An asparagine sits amid the hydrophobic side chains of one target helix, with a tyrosine next door and a short strand alongside. The target is an EPS-associated transcriptional regulator of the MarR family from Litoreibacter albidus, and the binder is a helical minibinder of 68 residues. All structures and binding effects described here come from a prediction model, not from experiments.

Target sequence: MTRSQIHEDMHFRILRLLQENPEMSQRDLAKAVGVSVGRMNYVLGALVDKGLVKLGNFTAAKDKRRYAYVLTPQGIAKRAALTRSFLARKMAEYEALREEIEAIKRDNERHDQQASRSIQKEI

Starting binder: MSEKEKEFREIAIEYAEENRDELEEGKREEAEELGEDPDDFEFTEEQLFLFGFLFLRDDGYYDKFFSQ

Co-folded model of the target and the binder:
């Protein structure tokens, strides 16, 4: 995988987690994604700067709402595009693995047939 | 933005400046992953606010500040 693909996979995971868990702390997000808290903090700031994420306005929630992460329309579109890219890569990996397994199975069958033929010739 | 929100924003930005080393390390780690210049430590005011805000929120200071 390229560095761009690794970075896109991390952004996909972050955007998905925020959409499903908008009140998640940055420490919990960092743990879930497997990065340092400092890196998560910087990445979250970058997503806000790019207009993909915003902090929810707590004054709009009269019931003492805490700040939550909200994906913007651009953020939802970006998550959807990253989802498609992620799935395409994983499907290709799955197909390649499936082909490798089938080739190994065919080689095993040839070796088993060769062993059976060798036993028969000795008789 | 309310006056209390403006005050908290200033506190968050000050916190970010006081803890700039952690913000710079986070940027360095991400920039290295992207192949960008890891020593470009210019930050917008919004980046500084978010850095401080998220740490103060995680530490419970946000809740204490707005509960008064």
């Amino acid at each position: 995988m390229t560095r761009s693909q690794i970075h896109e996979d991390m952004h996909f995971r972050i955007l998905r987690l925020l959409q499903e868990n908008p009140e998640m702390s940055q420490r919990d997000l960092a743990k879930a994604v497997g990065v340092s808290v400092g890196r998560m903090n910087y990445v979250l700031g970058a997503l806000v700067d790019k207009g993909l994420v915003k902090l929810g306005n707590f004054t709009a929630a009269k019931d003492k709402r805490r700040y939550a992460y909200v994906l913007t329309p651009q953020g939802i579109a970006k998550r959807a595009a990253l989802t498609r890219s992620f799935l395409a890569r994983k499907m290709a990996e799955y197909e390649a693995l499936r082909e490798e397994i089938e080739a190994i199975k065919r080689d095993n069958e040839r070796h088993d047939q060769q062993a059976s033929r060798s036993i028969q010739k000795e008789i | 933005m309310s006056e209390k929100e403006k005050e908290f924003r200033e506190i968050a930005i000050e916190y970010a400046e006081e803890n700039r080393d952690e913000l710079e390390e986070g940027k360095r780690e991400e920039a290295e992953e992207l192949g960008e210049d890891p020593d470009d430590f210019e930050f917008t005011e919004e980046q500084l606010f978010l850095f401080g805000f998220l740490f103060l929120r995680d530490d419970g200071y946000y809740d204490k500040f707005f509960s008064q």

The binder's first helix lies along target Arg39 and Tyr42 and reaches His7. Its second runs past the asparagine, Asn41, toward target Leu55, Tyr69 and Arg27. Each design is compared with the parent, the best binder up to that point.

## Design 1: Phe53Gln

Our calculations indicate that Phe53Gln favors complex formation. In the second helix, Phe53 rests against target Leu55 and Tyr67, while glutamine keeps only Leu55. Binder Phe51 gains contact with target Tyr42 and Gly45, so the benefit may come from the helix settling differently. This becomes the parent.

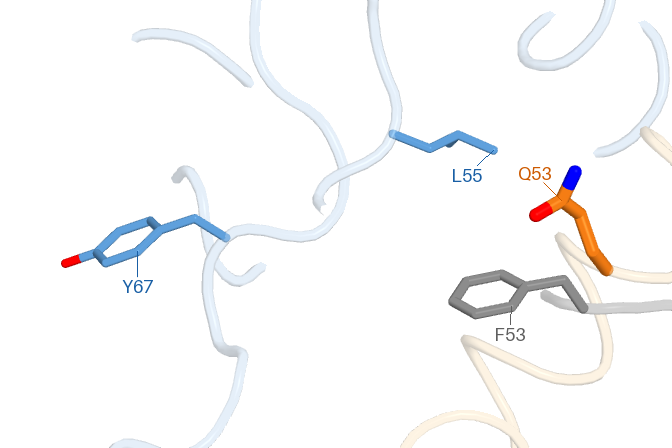
Phe53Gln beside target Leu55 and Tyr67, with the old side chain gray, the new one orange and target residues blue. In every panel, a dashed line is a polar contact in that particular model; a bond that most other predictions lack is treated as absent in the text.

## Design 2: Leu34Ala/Glu46Gln

If Leu34Ala/Glu46Gln is applied, binding is predicted to go up. Alanine keeps the leucine's contact with target His7, and position 46 has no lasting partner either way. Binder Glu33 now also reaches His7, and Glu30 hydrogen-bonds to target His11. A smaller residue may let the first helix's end approach more closely, though neither mutation is tested alone. Both are carried forward.

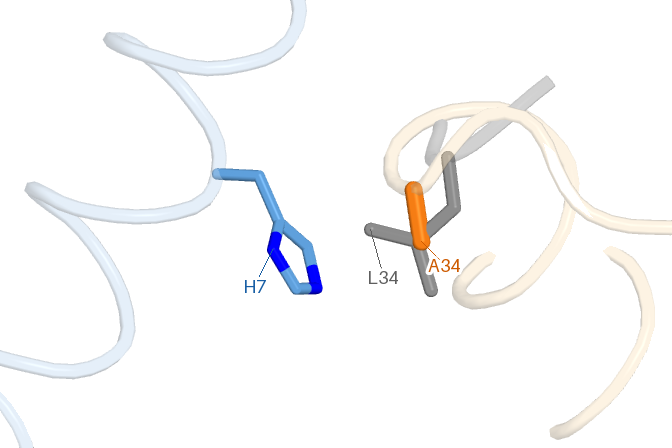
Leu34Ala next to target His7.

## Design 3: Lys27Leu/Glu33Arg/Phe51Tyr

As far as predicted binding goes, Lys27Leu/Glu33Arg/Phe51Tyr is highly detrimental. The model cannot place this binder reliably. In the parent, Lys27 and Phe51 both lean on target Tyr42, and Glu33 forms a salt bridge with target Arg39. Facing one arginine with another could be repulsive, but any of the mutations may be responsible.

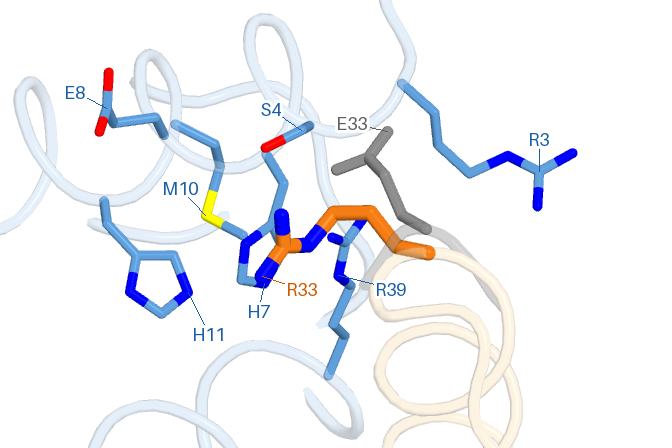
Glu33Arg laid onto the parent's pose, near target His7, His11 and Arg39.

## Design 4: Gly26Arg/Leu54Gly/Tyr62Glu

By the model's reckoning, Gly26Arg/Leu54Gly/Tyr62Glu is a far weaker binder than the parent, with no trustworthy placement. Glycine removes the side chain that fits against target Leu44, Leu55 and Tyr69, and may loosen the second helix. Glutamate replaces the ring lying on target Phe58, while arginine may crowd the spot where Gly26 skims target Gly38, Arg39 and Tyr42.

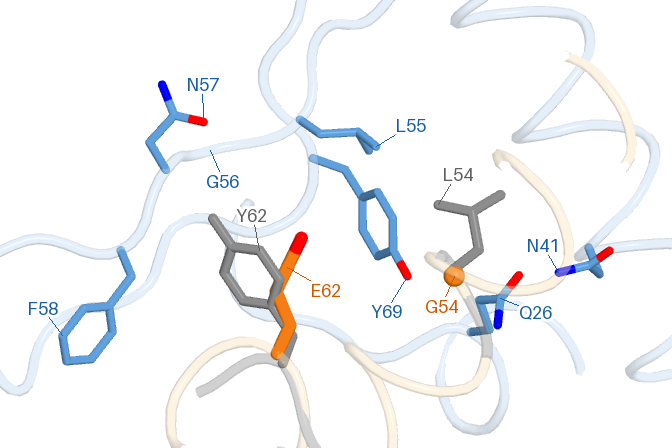
Leu54Gly and Tyr62Glu laid onto the parent's pose, with target Leu55, Phe58 and Tyr69.

## Design 5: Gly26Asp/Lys27Phe

Our calculations indicate that Gly26Asp/Lys27Phe strongly disfavors complex formation. Again the binding arrangement is uncertain. Both first-helix positions face target Tyr42 in the parent. There may be little room for a side chain at 26, although the ring replacing Lys27 could equally be the problem.

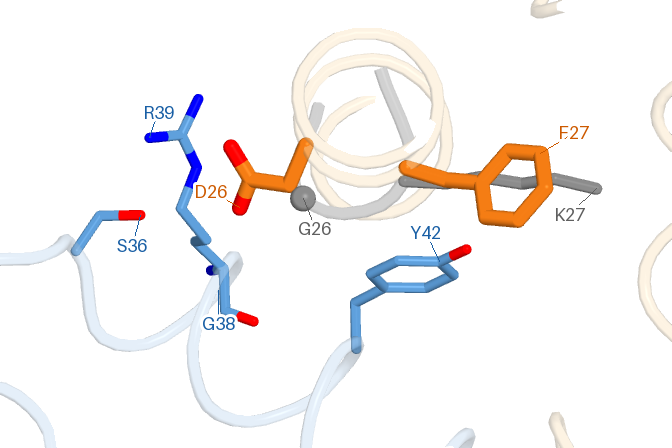
Gly26Asp and Lys27Phe near target Ser36, Gly38, Arg39 and Tyr42.

## Design 6: Leu54Phe/Phe55Leu

If Leu54Phe/Phe55Leu is applied, binding is expected to go down. Phe54 keeps the hydrophobic contacts with target Leu44, Leu55 and Tyr69 and adds Asn41 and Gly45. However, binder Leu55 only grazes Asn41, where the old ring sat firmly, and binder Phe51 loses its backbone hydrogen bond to that residue. The poorer fit around Asn41 may outweigh the added packing.

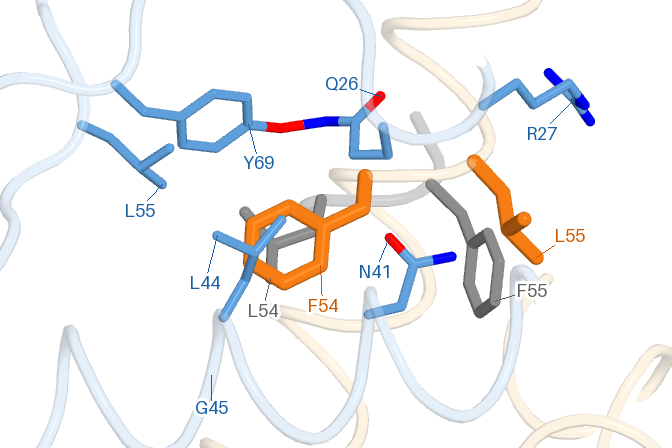
Leu54Phe and Phe55Leu among target Asn41, Leu44, Leu55 and Tyr69.

## Design 7: Leu50Tyr/Phe51Gln

For predicted binding, Leu50Tyr/Phe51Gln is beneficial. Tyr50 extends the leucine's contact with target Val48 to Asp49. Gln51 retains the backbone hydrogen bond to target Asn41 and adds bonding through its side chain, which phenylalanine cannot offer. An amide is a natural partner for another amide, though the credit belongs to the pair. Both mutations enter the parent.

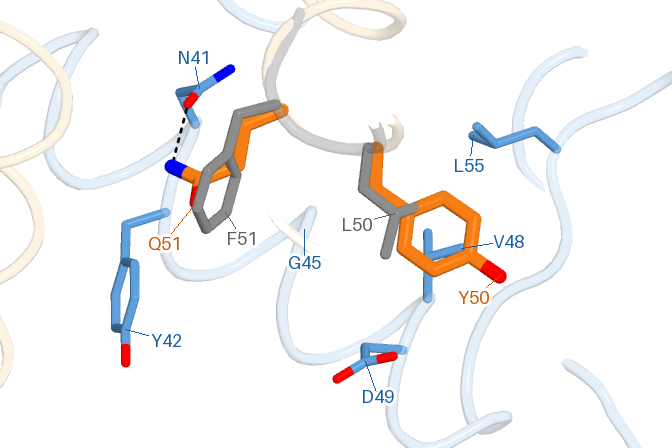
Phe51Gln and Leu50Tyr along target Asn41, Tyr42, Val48 and Asp49.

## Design 8: Glu22Asn

The model rates Glu22Asn a weaker binder than the parent. Glu22 only brushes target Val37 and Gly38, and asparagine makes no persistent contact. Binder Gln51 trades its bonds with target Asn41 for one to the Tyr42 backbone. That shift may be the cost, but the contacts do not show why it happens.

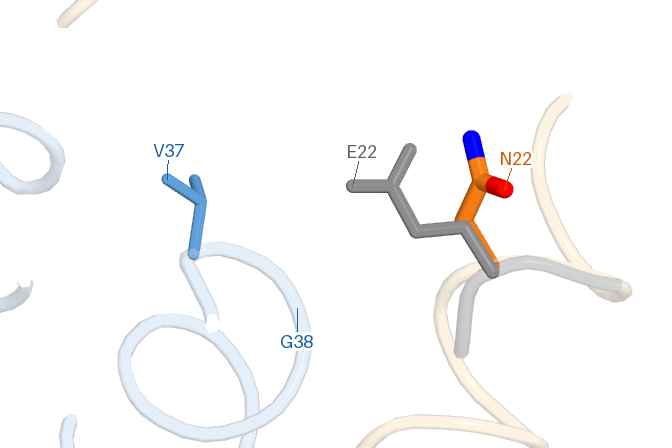
Glu22Asn near target Val37 and Gly38.

## Design 9: Phe66Leu

Our calculations indicate that Phe66Leu disfavors complex formation. In the third helix, Phe66 lies against target Phe58, whereas leucine contacts target Arg66 instead. Binder Phe8 picks up Phe58, but Gln51 again loses its hydrogen bonds to target Asn41. The ring-to-ring contact may help hold the whole binder in register.

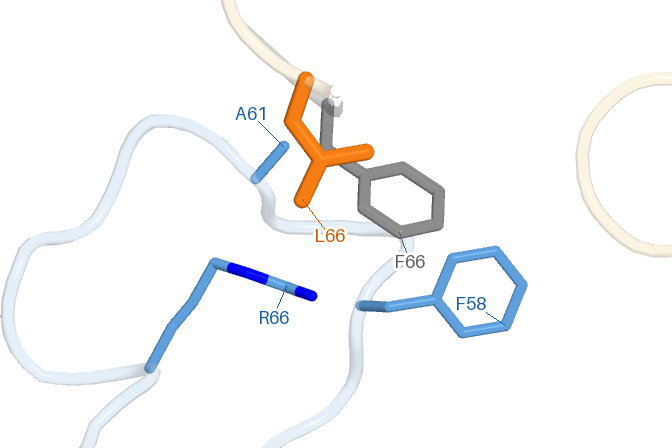
Phe66Leu with target Phe58, Ala61 and Arg66.

## Design 10: Glu33Ala/Gln51Glu

With Glu33Ala/Gln51Glu, predicted binding goes down sharply. Ala33 gives up the salt bridge to target Arg39. Glu51 still touches target Asn41 and Tyr42 but no longer hydrogen-bonds to Asn41. Glutamate has glutamine's shape without its side-chain donor, and may bring an unpaired charge into the interface. The two effects cannot be separated here.

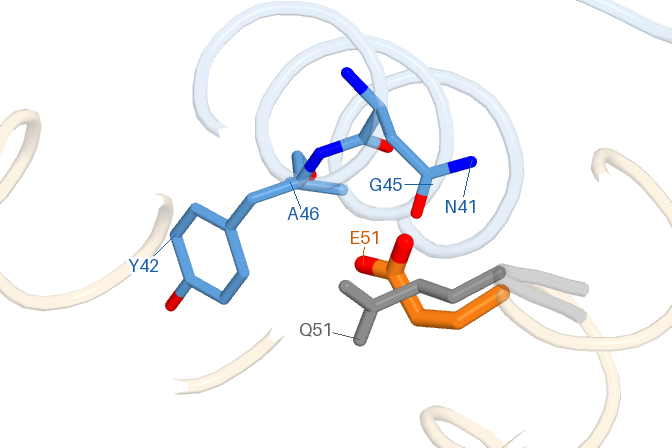
Gln51Glu beside target Asn41, Tyr42, Gly45 and Ala46.

## Design 11: Glu22Tyr/Leu54Ala

As far as modelled binding goes, Glu22Tyr/Leu54Ala is detrimental. Tyr22 gains packing and a hydrogen bond at the backbone of target Gly38. Ala54, however, falls short of target Leu44 and Leu55 and only skims Tyr69. Leaving that hydrophobic patch unfilled plausibly costs more than the tyrosine returns.

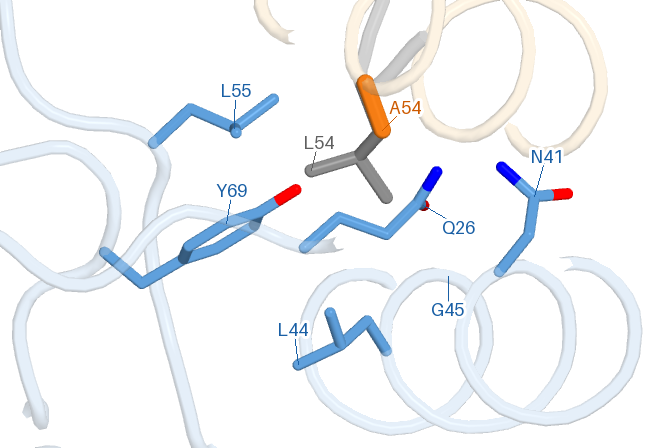
Leu54Ala facing target Leu44, Leu55 and Tyr69.

## Design 12: Glu32Met/Asp58Phe

By the model's reckoning, Glu32Met/Asp58Phe binds far more weakly than the parent and has no dependable docking position. Asp58 had hydrogen-bonded to the backbone of target Gln26 and Arg27 at the start of a helix, where exposed NH groups suit a carboxylate. Phenylalanine cannot take that role. Glu32 bonds to target Arg3 through its backbone, which methionine retains, so position 58 is the likelier cause.

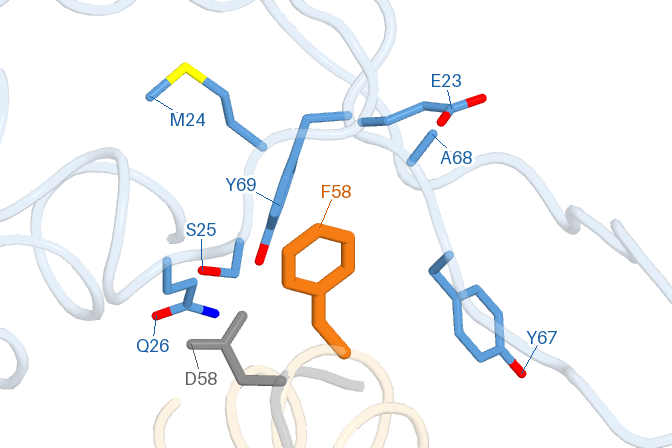
Asp58Phe near target Ser25, Gln26 and Tyr69.

## Design 13: Glu22Asp/Tyr50Arg/Gln51His

Our calculations indicate that Glu22Asp/Tyr50Arg/Gln51His strongly disfavors complex formation. The local contacts do not explain it: Asp22 stays marginal, Arg50 gains a salt bridge with target Asp49, and His51 hydrogen-bonds to target Asn41. Farther away, binder Arg57 loses its bond to target Gly56, and binder Tyr62 and Phe66 lose their bond and packing, respectively, at target Phe58. Local gains may come at the expense of this loop.

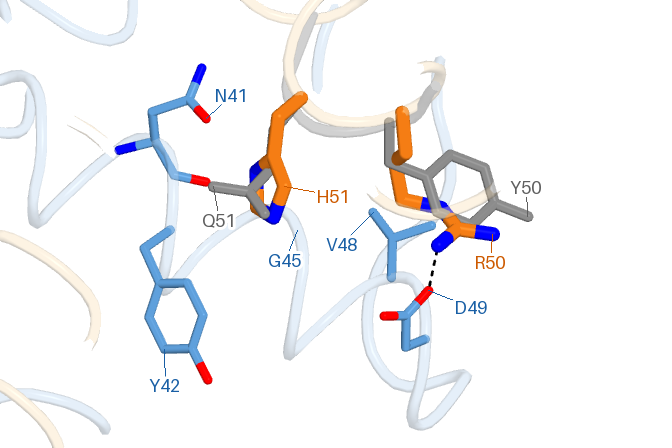
Gln51His and Tyr50Arg along target Asn41, Tyr42, Val48 and Asp49.

## Design 14: Phe55Leu

If Phe55Leu is applied alone, binding is predicted to go down. The leucine still touches target Asn41, but binder Gln51 loses its hydrogen bonds there and turns to the target's Tyr42 backbone. The ring seems to support the fit around Asn41, and its loss could also account for design 6.

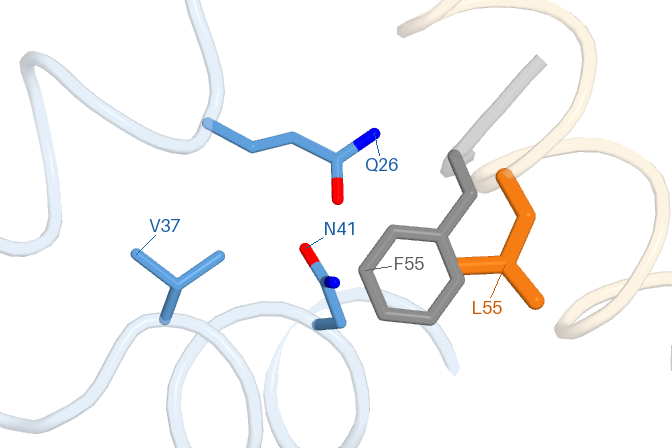
Phe55Leu with target Gln26, Val37 and Asn41.

## Design 15: Glu30Asn/Glu33Ala/Leu54Phe

For predicted binding, Glu30Asn/Glu33Ala/Leu54Phe is beneficial. Phe54, now with Phe55 beside it, adds target Asn41, Gly45 and Val48 to the leucine's hydrophobic contacts. Both salt bridges to target Arg39 disappear, but Asn30 hydrogen-bonds to it, and binder Ala34 and Glu36 come against target Arg3. Fuller packing is a plausible reason, although no mutation is isolated. Ala33 is tolerated here, which casts more suspicion on Glu51 in design 10. All three are carried forward.

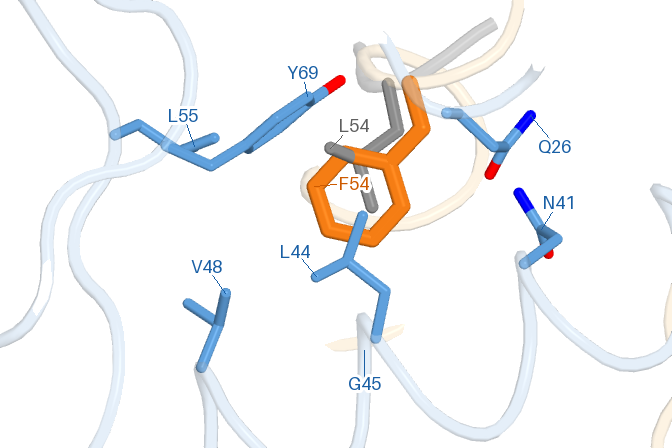
Leu54Phe among target Asn41, Leu44, Val48, Leu55 and Tyr69.

## Design 16: Glu29Lys/Ala34Ser

The model rates Glu29Lys/Ala34Ser a far weaker binder than the parent. Lys29 loses the hydrogen bond to target Ser36 and brings positive charge near target Arg39. Ser34 keeps little of the alanine's fit against target Arg3, Ile6 and His7, and binder Asn30 lets go of Arg39. Either mutation could unseat this end of the first helix.

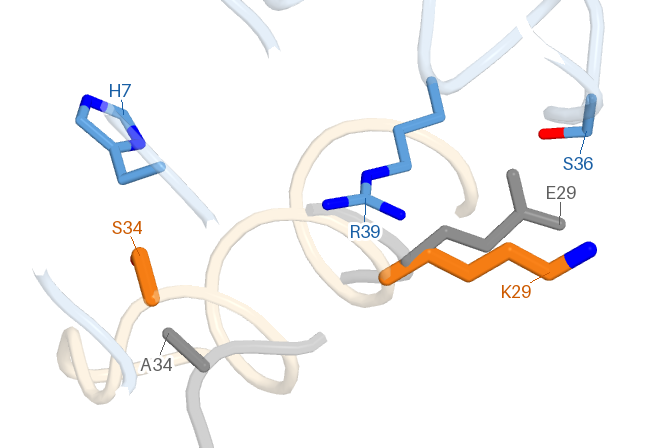
Ala34Ser and Glu29Lys, with the parent laid onto the new pose, near target His7, Ser36 and Arg39.

## Design 17: Glu36Arg/Phe55Thr

Our calculations indicate that Glu36Arg/Phe55Thr strongly disfavors complex formation. In the loop after the first helix, Glu36 contacts target Arg3 and hydrogen-bonds to His7, and arginine does neither, perhaps through charge repulsion. Thr55 loses the ring's packing on target Val37 and hardly reaches Asn41. Both changes probably contribute.

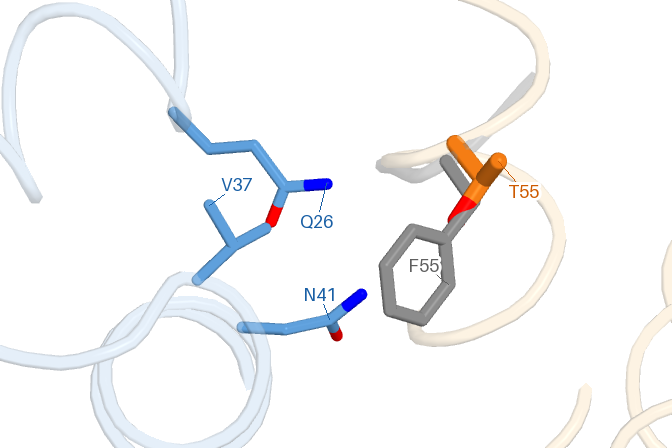
Phe55Thr with target Gln26, Val37 and Asn41.

## What the predictions favor

Design 15 is the best overall, with a confidently modelled interface and far better predicted binding than the start. It carries Glu30Asn/Glu33Ala/Leu34Ala/Glu46Gln/Leu50Tyr/Phe51Gln/Phe53Gln/Leu54Phe.

Final binder: MSEKEKEFREIAIEYAEENRDELEEGKRENAEAAGEDPDDFEFTEQQLFYQGQFFLRDDGYYDKFFSQ

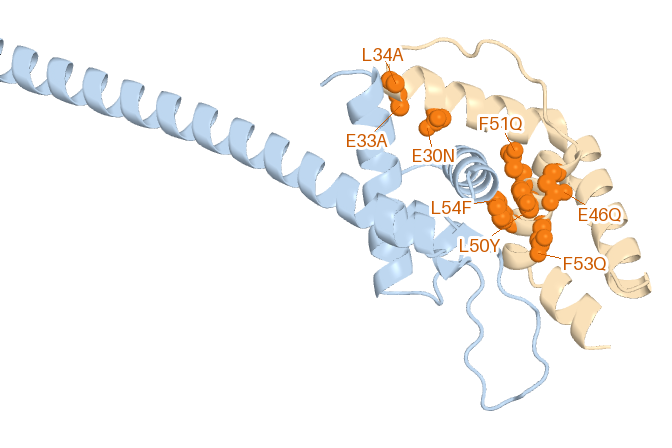
The final complex, with the target pale blue, the binder pale orange and side chains that differ from the start as orange spheres.

The predictions favor a second helix built around target Asn41, with a neutral amide at binder position 51 and phenylalanine at 55. Position 54 suits a large hydrophobic residue spanning target Leu44, Val48, Leu55 and Tyr69, with Tyr50 nearby. Position 53 does better as glutamine than as phenylalanine. Beyond these, binder Asp58 meets the backbone of target Gln26 and Arg27, and binder Tyr62 and Phe66 supply rings for target Phe58.

Toward target Arg3, His7 and Arg39, the predictions favor neutral or acidic residues, such as binder Glu29, Asn30, Ala34 and Glu36. Salt bridges to Arg39 appear dispensable.

The clearest changes to avoid, each tested alone, are Phe55Leu, Phe66Leu and Glu22Asn. Evidence from combined mutations also argues against shrinking binder position 54, replacing Gly26, Lys27 or Asp58, putting glutamate at 51, and adding positive charge at 29, 33 or 36.